# Fitting a minibinder to a bacterial family 4 glycosyltransferase

The site on this bacterial family 4 glycosyltransferase posed a problem of mixed chemistry. Aliphatic and aromatic side chains lay beside glutamates, lysines and exposed loop backbone. A binder had to cover the nonpolar surfaces while supplying partners for the polar groups it shielded from water.

The target sequence was: MSWIGSPSTVKYLETIKEPLQQLAKKIEYKLRVIGAEFNLPDVQVEGLPWSEATEVENIANADIGIMPLLDSPWERGKCGYKLIQYMACSLPVIASPIGVNNEIVEDGINGYLANNALQWLEQLESLLLDANLRQQMGLKGREKVE

The starting design, an 85-residue minibinder, was: QRRRKLLRALLVLIRLFRKFFPPSYRSYDLYFYVDDNGDYVLVAINLKTGTPYYFQASMDDDGDITNLSFYYYDENDERVELFRQ

Predicted structure:
């Protein structure tokens, strides 16, 4: 699975540390982190620098795009740019149900909206184990943003 | 219908932002809202300087873009248009 962002946004990834660690006990996976430093005990983290030349390839080669977010007045105004990037690369997404993310993600169709640790764990597990579901959701996301 | 218009406006404004700031999108914090006139606004805040840049679209009842602009406010709070269509 892949998360893209910056040092100023990597804090949102910390909000799902527990479901990521619990998932690692059940399924072997890599968390790709593009554009920021992040490490998590017992989780295989692949840190990649961000560059314009590699951005599309490093997103497109992943299986799932994730956008955890805090619920605050500032976060409610965010435009959901990461989701547009993931969907343009035909990735299924899991996002926090904050602001415009609720308009971009059609829950169960092009991705999932996850609002708690159990939902993050169950929805990540579902997508990791089901390649056909990933492909179907990825196509739906691509259609929405094209 | 409102959901379609909102997403269409967002995608148009993201494309306009990338046209003027192609390598730099990571240097910005991006916000999106509908103003009091019903226009769609994408705000790109430069993370180094704090300067907000505005990308704005008007849309008719059929969902077609009727006005498109890119601007900021100078030190005197006066609007400086960098692009208009």
């Amino acid at each position: 699975m892949s998360w893209i962002g910056s040092p100023s946004t990597v804090k949102y990834l910390e909000t799902i540390k527990e479901p990521l660690q619990q998932l690692a006990k059940k399924i072997e996976y890599k968390l790709r982190v593009i554009g920021a430093e992040f490490n998590l005990p017992d989780v295989q983290v692949e840190g990649l620098p961000w560059s314009e030349a590699t951005e599309v390839e490093n997103i497109a080669n992943a299986d799932i795009g994730i956008m955890p977010l805090l619920d605050s007045p500032w976060e409610r105004g965010k435009c959901g740019y990461k989701l547009i990037q993931y969907m343009a690369c035909s990735l299924p997404v899991i996002a926090s149900p904050i602001g415009v993310n609720n308009e971009i993600v059609e829950d169960g169709i092009n991705g999932y909206l996850a609002n708690n640790a159990l939902q993050w764990l169950e929805q990540l597990e579902s997508l990791l184990l089901d390649a056909n579901l990933r492909q179907q959701m990825g196509l739906k996301g691509r259609e929405k943003v094209e | 219908q409102r959901r379609r218009k909102l997403l269409r406006a967002l995608l148009v404004l993201i494309r306009l932002f990338r046209k003027f700031f192609p390598p730099s999108y990571r240097s910005y914090d991006l916000y999106f809202y509908v103003d009091d006139n019903g226009d769609y606004v994408l705000v790109a805040i430069n993370l180094k300087t704090g300067t907000p840049y505005y990308f704005q679209a008007s849309m008719d009842d059929d969902g077609d873009i009727t006005n498109l602009s890119f601007y900021y406010y100078d030190e005197n709070d006066e609007r400086v248009e960098l692009f208009r269509q």

All structures and binding changes described here were computed rather than measured.

In the starting model, the binder's first helix ran across target Glu103, Ile104, Ile84, Lys144 and Val145 toward Tyr81. A binder loop carrying Tyr25 and Arg26 met target Trp50, and the binder's first strand paired with the backbone of target Gly77 and Cys79. Each variant carried two binder mutations and was compared with the baseline, the best design up to that point.

## The helix and the adjoining loop

The p.Arg15Leu and p.Leu47Ala substitutions reduced predicted affinity for the target. Binder Arg15 had only grazed target Val145 and Glu146, and leucine made no persistent contact. Loop position 47 was out of contact with either side chain. Binder Tyr25 also lost hydrogen bonds to target Trp50 and Gln85, so the effect may have been indirect. The starting design remained the baseline.

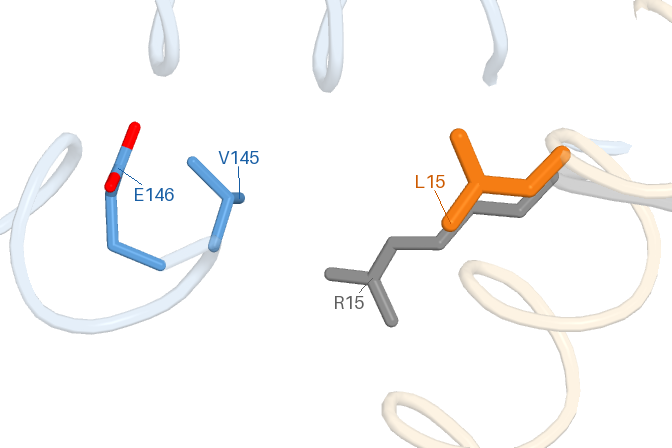
The p.Arg15Leu mutation near target Val145 and Glu146, with the old side chain gray, the new one orange and target residues blue. Each close-up shows one of several predicted models, with close polar atoms joined by dashes; the discussion ignores those that don't recur across predictions.

With p.Arg26Leu and p.Ala57Val applied, predicted binding was roughly maintained, and the baseline stood. Binder Arg26 had hydrogen-bonded to the backbone of target Gly5 and Gly35. Leucine gave up those bonds but still lay against target Ser6 and Trp50 and added packing on Gly5, which may have compensated. Position 57, in the binder's third strand, stayed clear of the target.

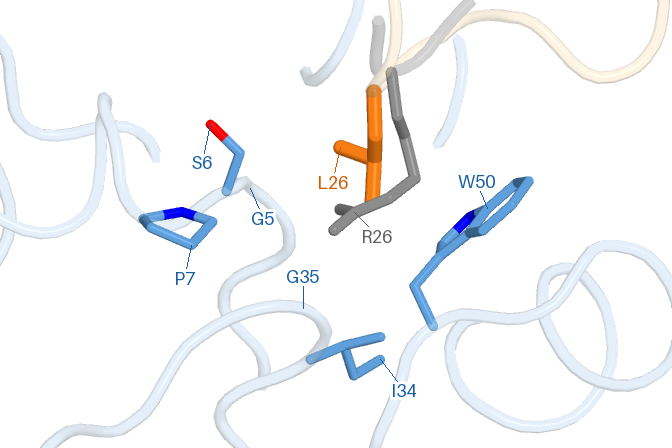
The p.Arg26Leu mutation beside target Gly5, Ser6, Gly35 and Trp50.

Introduced into the baseline, p.Leu10Gly and p.Arg26Lys produced a large loss in predicted binding. The variant could not be placed reliably on the target, so its contacts were unknown. Binder Leu10 had rested on target Ile104. Glycine removes that side chain and tends to destabilize helices, although the shorter cation at loop position 26 could also have contributed.

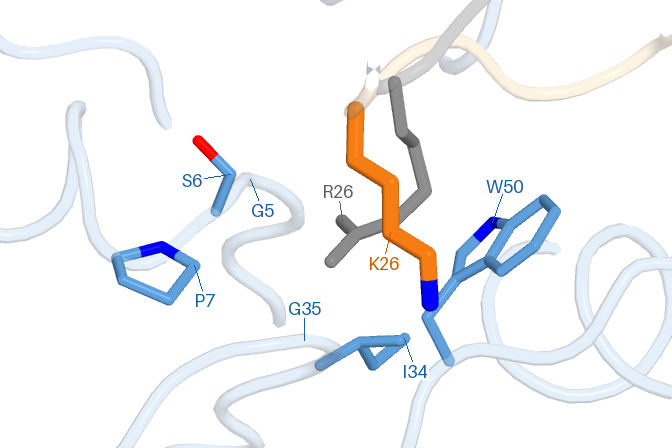
The p.Arg26Lys mutation near target Gly5, Gly35 and Trp50, with the variant superimposed on the earlier design's pose.

## The paired strand and its neighbors

The p.Arg3Asn and p.Leu30Phe substitutions lowered modelled affinity and were discarded. Near the start of the binder helix, Arg3 had formed a salt bridge with target Glu103, for which asparagine offered a neutral hydrogen bond. In the strand, Phe30 kept leucine's backbone bond to target Cys79 and its packing on Cys79 and Tyr81. The missing charge pair was the more visible change, though a cost from the larger ring could not be excluded.

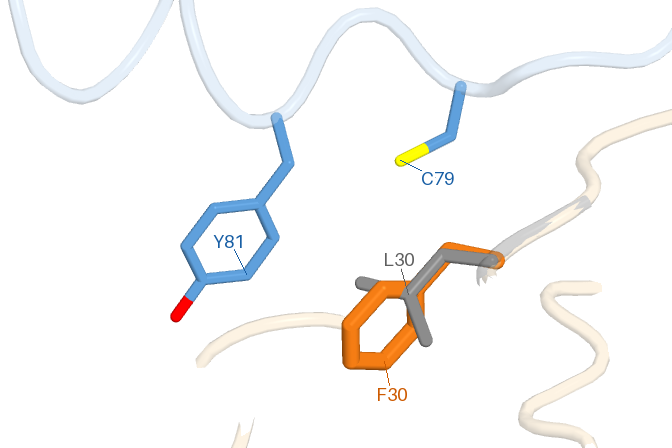
The p.Leu30Phe mutation against target Cys79 and Tyr81.

With p.Leu7Ile and p.Tyr31Phe applied, predicted binding was greatly enhanced, and this variant became the baseline. In the binder helix, Leu7 had touched only target Lys144, whereas Ile7 also reached Glu103 and Ile104. In the strand, Phe31 kept tyrosine's contacts with target Gly77 and Lys78 and added Trp74. Both mutations thus broadened the packing without adding bulk, which plausibly explained the gain, but their shares could not be separated.

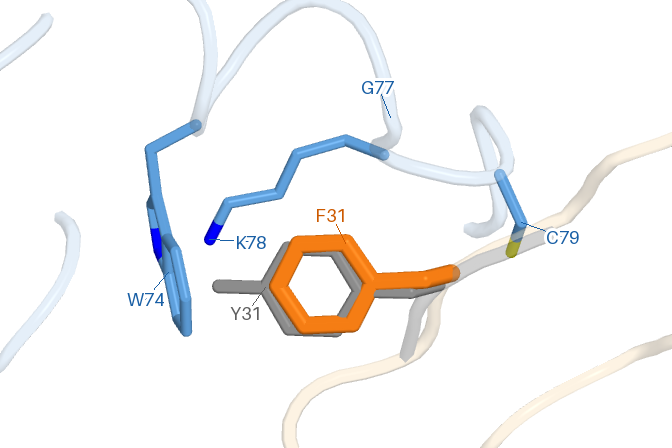
The p.Tyr31Phe mutation beside target Trp74, Gly77 and Lys78.

Introduced into this baseline, p.Tyr25Gly and p.Phe31Trp produced a large drop in computed binding. Binder Tyr25 had hydrogen-bonded to target Trp50, Glu55 and Gln85 and packed on Tyr81, and glycine preserved none of this. Binder Trp31 still met target Trp74 and Gly77 but lost Lys78. Removing a ring that served both polar and nonpolar partners was probably the greater cost.

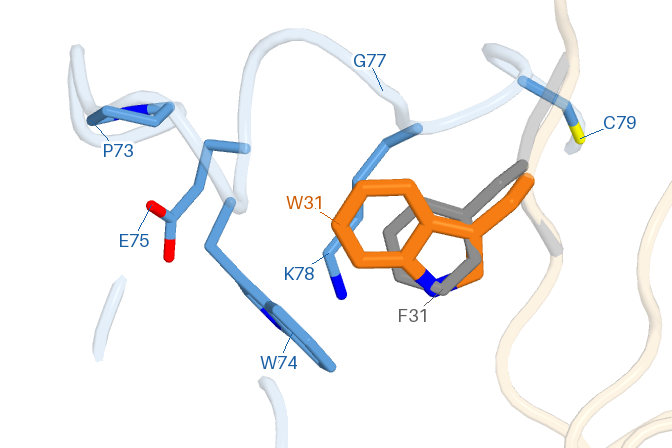
The p.Phe31Trp mutation near target Trp74, Gly77 and Lys78.

The p.Arg3Ala and p.Asp29Ile substitutions sharply reduced predicted affinity. Each removed a salt bridge, from binder Arg3 to target Glu103 and from binder Asp29 to target Lys78. Alanine scarcely reached the glutamate, while Ile29 settled against target Trp74. Binder Leu10 and Phe32 also lost their packing on target Ile104 and Val100, respectively. The new nonpolar contact apparently could not offset these losses.

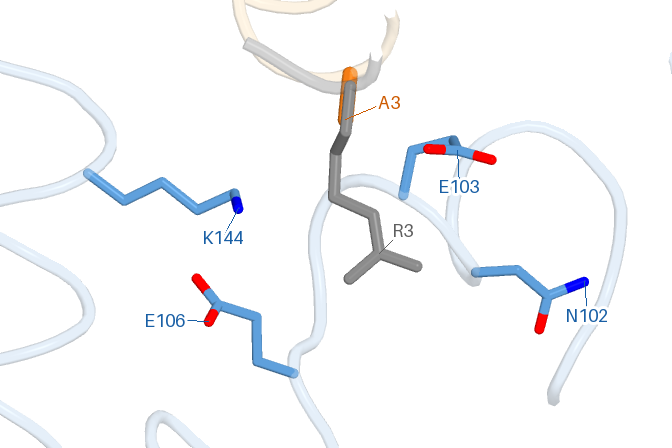
The p.Arg3Ala mutation near target Glu103, Glu106 and Lys144.

## The nonpolar face and its borders

With p.Ile7Tyr and p.Arg26Val applied, binding was predicted to be much reduced. Binder Tyr7 gained a hydrogen bond to the backbone of target Lys144 but lost contact with Glu103. Binder Val26 kept its packing on target Trp50 without arginine's bond to Gly5, and neighboring Tyr25 let go of target Glu55. The bulky ring may have fitted poorly at position 7, but both ends of the interface had changed.

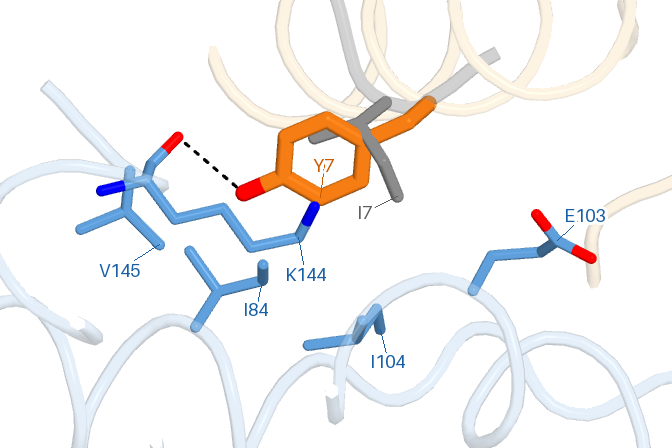
The p.Ile7Tyr mutation among target Glu103, Ile104 and Lys144.

Introduced into the baseline, p.Arg26Val and p.Phe32Ile produced a loss in modelled binding. Valine again lacked the bond to target Gly5. In the binder strand, Ile32 retained phenylalanine's backbone bond to target Gly77 and its packing on Cys79 and Val100, and the helix even gained some packing. These contacts did not clearly explain the loss.

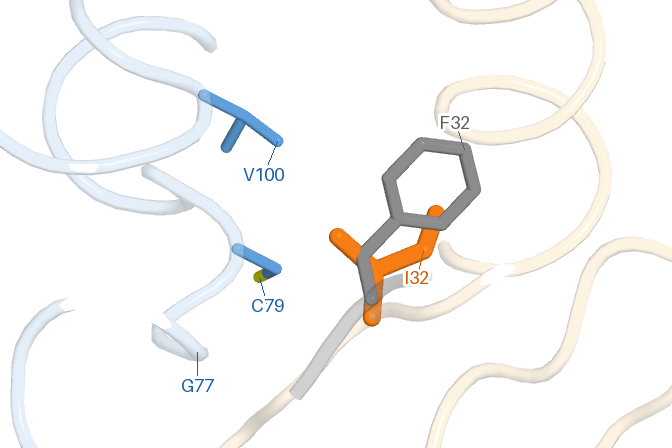
The p.Phe32Ile mutation beside target Gly77, Cys79 and Val100.

The p.Leu10Val and p.Arg15Glu substitutions greatly reduced computed affinity. Binder Val10 touched target Ile84 in place of Ile104, and Glu15 gave up arginine's light contact with target Val145 and Glu146. The salt bridge from binder Arg3 moved from target Glu103 to Glu106, while binder Arg2 took over Glu103. This suggested that the helix had shifted, perhaps because valine was too short or because Glu15 was repelled by the acidic target residue nearby.

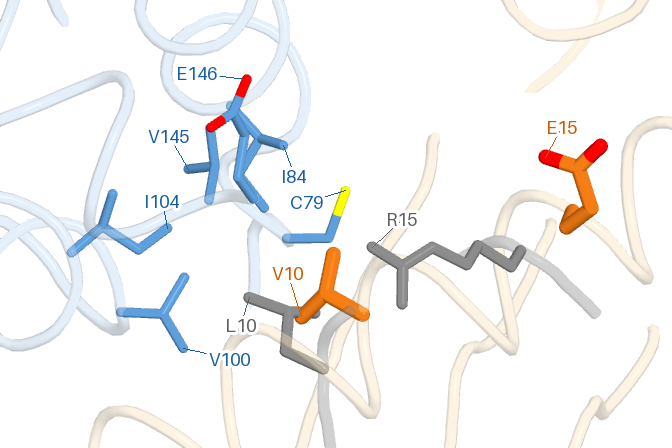
The p.Leu10Val and p.Arg15Glu mutations, with target Ile84, Ile104, Val145 and Glu146.

With p.Arg3Leu and p.Leu42Glu applied, predicted binding fell steeply, and no dependable model of the complex emerged. Leucine could not reproduce the salt bridge from binder Arg3 to target Glu103. Binder Leu42, in the second strand, had packed on target Cys79, and a carboxylate there would probably be costly to bury. Either change could have been responsible.

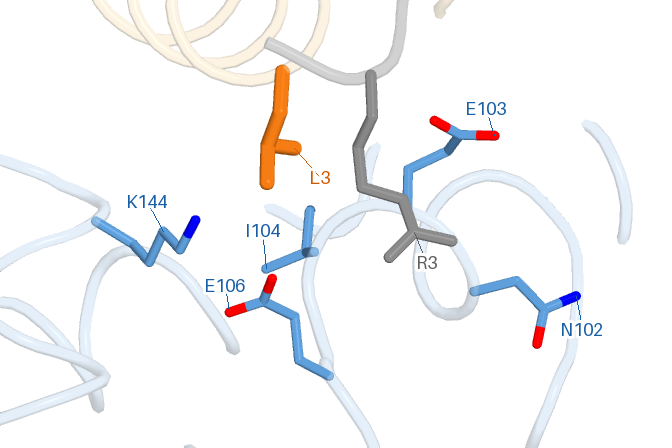
The p.Arg3Leu mutation near target Glu103 and Glu106.

Introduced into the baseline, p.Leu10Phe and p.Leu11Thr produced a large predicted loss, again leaving the binder's position uncertain. Binder Leu10 had covered target Ile104, and Leu11 had covered target Ile84 and Val145. Phenylalanine may have crowded this aliphatic patch, while threonine, smaller and polar, may have left part of it unfilled.

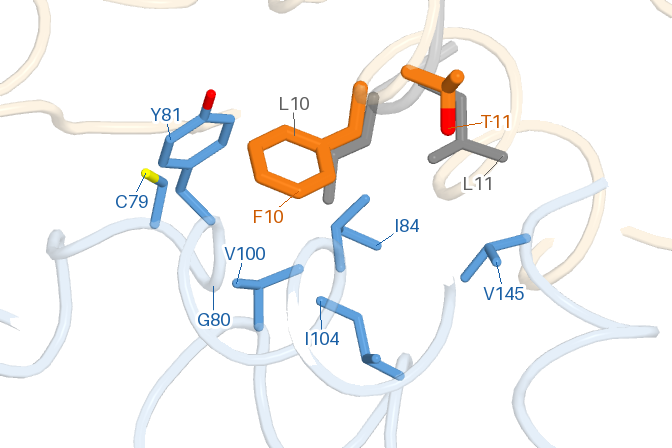
The p.Leu10Phe and p.Leu11Thr mutations facing target Ile84, Ile104 and Val145.

The p.Ile7Met and p.Arg26Pro substitutions were about neutral with respect to predicted affinity and were not adopted. Binder Met7 kept target Ile104 and Lys144 but lost Glu103. Binder Pro26 lay against target Ser6 and Trp50, as leucine had, with no bond to Gly5. Although binder Tyr25 lost hydrogen bonds to target Glu55 and Gln85, the retained packing apparently sufficed.

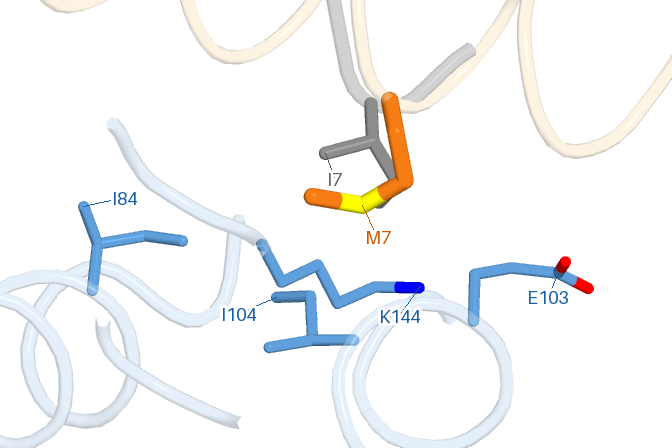
The p.Ile7Met mutation near target Glu103, Ile104 and Lys144.

## The surface around target Tyr81

With p.Arg15Gln and p.Tyr25Val applied, predicted binding was reduced. Binder Gln15 made no lasting contact at the helix's edge. Binder Val25 still packed on target Tyr81 but could not hydrogen-bond to Trp50, Glu55 or Gln85. A small nonpolar side chain therefore seemed to perform only part of tyrosine's role.

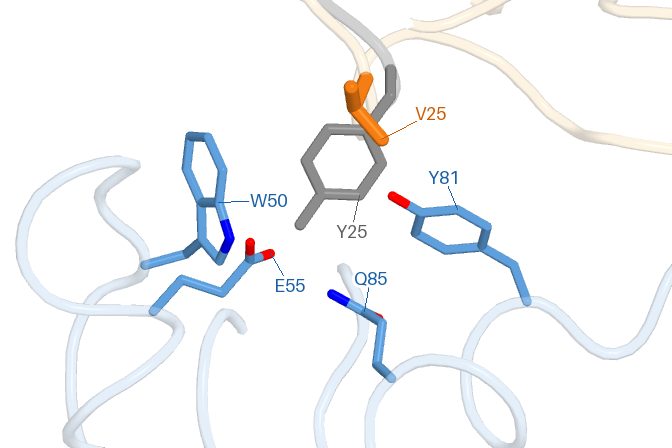
The p.Tyr25Val mutation among target Trp50, Glu55, Tyr81 and Gln85.

Introduced into the baseline, p.Arg18Glu and p.Pro23Arg produced a gain in predicted binding, and both were carried forward. In the binder helix, Glu18 kept a hydrogen bond to target Tyr81 and also packed against it. In the loop, Pro23 had merely brushed target Trp50 and Glu52, whereas Arg23 formed a salt bridge with Glu52. Binder Arg15 also gained a bond to the backbone of target Val145. The new charge pair was a plausible cause, though neither mutation was tested alone.

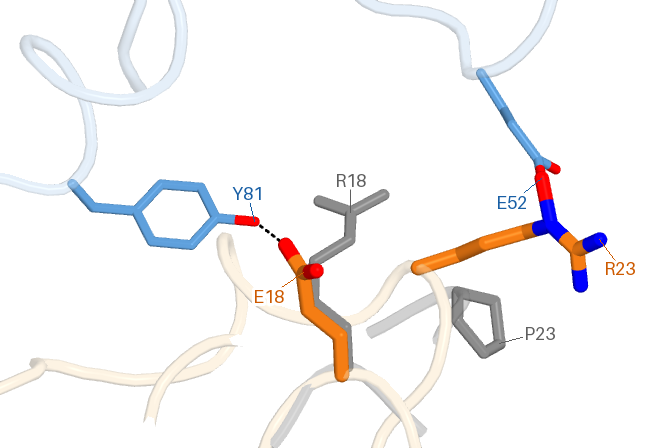
The p.Pro23Arg and p.Arg18Glu mutations with target Glu52 and Tyr81.

The p.Tyr25His and p.Gln56Arg substitutions left modelled affinity about the same, and the baseline was retained. Binder His25 preserved a hydrogen bond to target Glu55 and packing on Tyr81, while losing the bonds to Trp50 and Gln85. Position 56, in the third strand, remained out of contact. A polar aromatic ring thus appeared adequate where glycine and valine had accompanied losses.

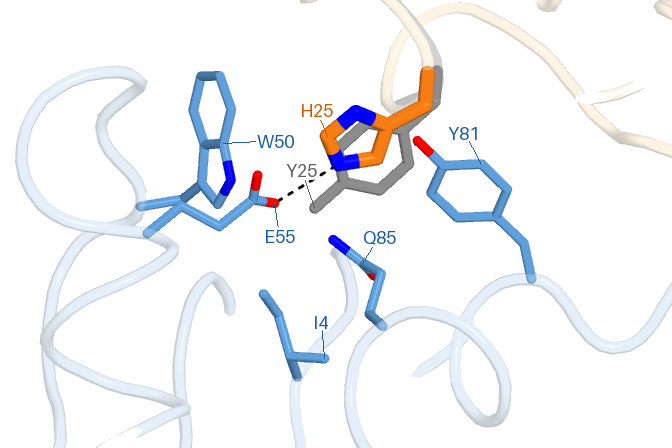
The p.Tyr25His mutation beside target Trp50, Glu55, Tyr81 and Gln85.

## The ends of the interface, at target Glu103 and Trp50

With p.Leu6Val and p.Arg26Val applied, computed binding was reduced. In the binder helix, Val6 still touched target Glu103, as leucine had. Binder Val26 kept target Trp50 but lost both Gly5 and Ser6. Every variant carrying Val26 had scored a loss, suggesting that valine covered this surface less well than leucine or proline, although another mutation always accompanied it.

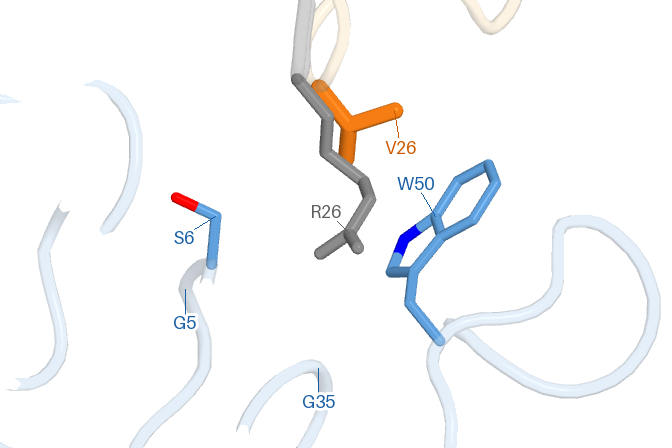
The p.Arg26Val mutation near target Gly5, Ser6 and Trp50.

Introduced into the baseline, p.Leu10Phe and p.Arg26Phe produced a large loss in predicted binding, with no trustworthy placement of the binder. Aromatic rings had replaced both the leucine on target Ile104 and the arginine beside target Gly5, Ser6 and Trp50. Both variants containing Phe10 had this result, which pointed to crowding at that position and left the effect of Phe26 unresolved.

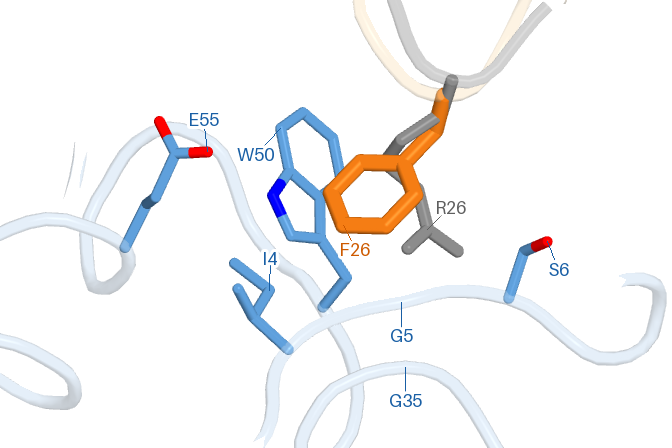
The p.Arg26Phe mutation near target Gly5, Ser6 and Trp50.

The p.Arg3Phe and p.Arg26Lys substitutions markedly reduced predicted affinity. Binder Phe3 lay against target Glu103 but could not pair with its charge. Binder Lys26 kept the bond to the backbone of target Gly5 and the packing on Trp50, losing Ser6. As in the other variants at position 3, the missing salt bridge was a likely contributor, though lysine was not cleared.

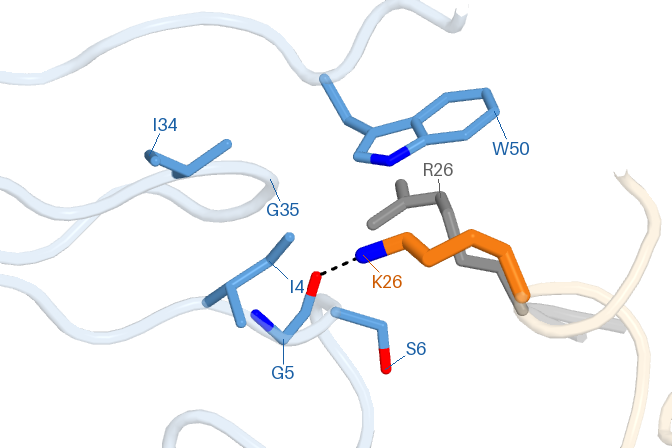
The p.Arg26Lys mutation beside target Gly5, Ser6 and Trp50.

## The assembled interface

The best design carried p.Leu7Ile, p.Arg18Glu, p.Pro23Arg and p.Tyr31Phe. Its interface was modelled with confidence, and its predicted binding far exceeded that of the starting design.

Its sequence was: QRRRKLIRALLVLIRLFEKFFPRSYRSYDLFFYVDDNGDYVLVAINLKTGTPYYFQASMDDDGDITNLSFYYYDENDERVELFRQ

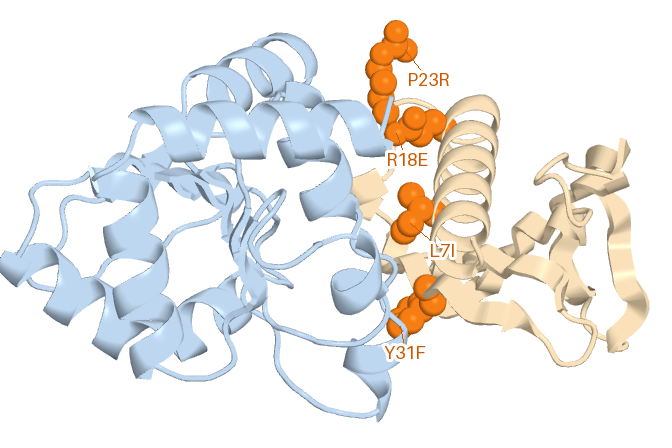
The final complex, with the target pale blue, the binder pale orange and the side chains that differ from the start as orange spheres.

Because mutations came in pairs, the preferences at individual positions remained inferences. Along the binder helix, the predictions favored medium-sized aliphatic side chains: isoleucine at 7, with methionine tolerated, and leucines at 10 and 11 over target Ile104, Ile84 and Val145. In the strand, they favored backbone pairing through binder positions 30 and 32, with Phe31 against target Trp74 and Leu42 against target Cys79.

Around this packing, the predictions favored complementary polar groups: binder Arg3 for target Glu103, Arg23 for Glu52, Asp29 for Lys78, Glu18 for Tyr81 and Arg15 for the backbone of Val145. Binder position 25 suited a polar aromatic ring, tyrosine or histidine, between target Glu55 and Tyr81. Position 26 accepted arginine, leucine or proline, each able to reach target Ser6 as well as Trp50.

The changes to avoid, judging by the predicted losses, were shrinking or enlarging binder Leu10, removing the charge at 3 or 29, replacing Arg15, stripping the ring from 25, placing tyrosine at 7 or valine or lysine at 26, and putting polar side chains at the nonpolar contacts made by 11 and 42.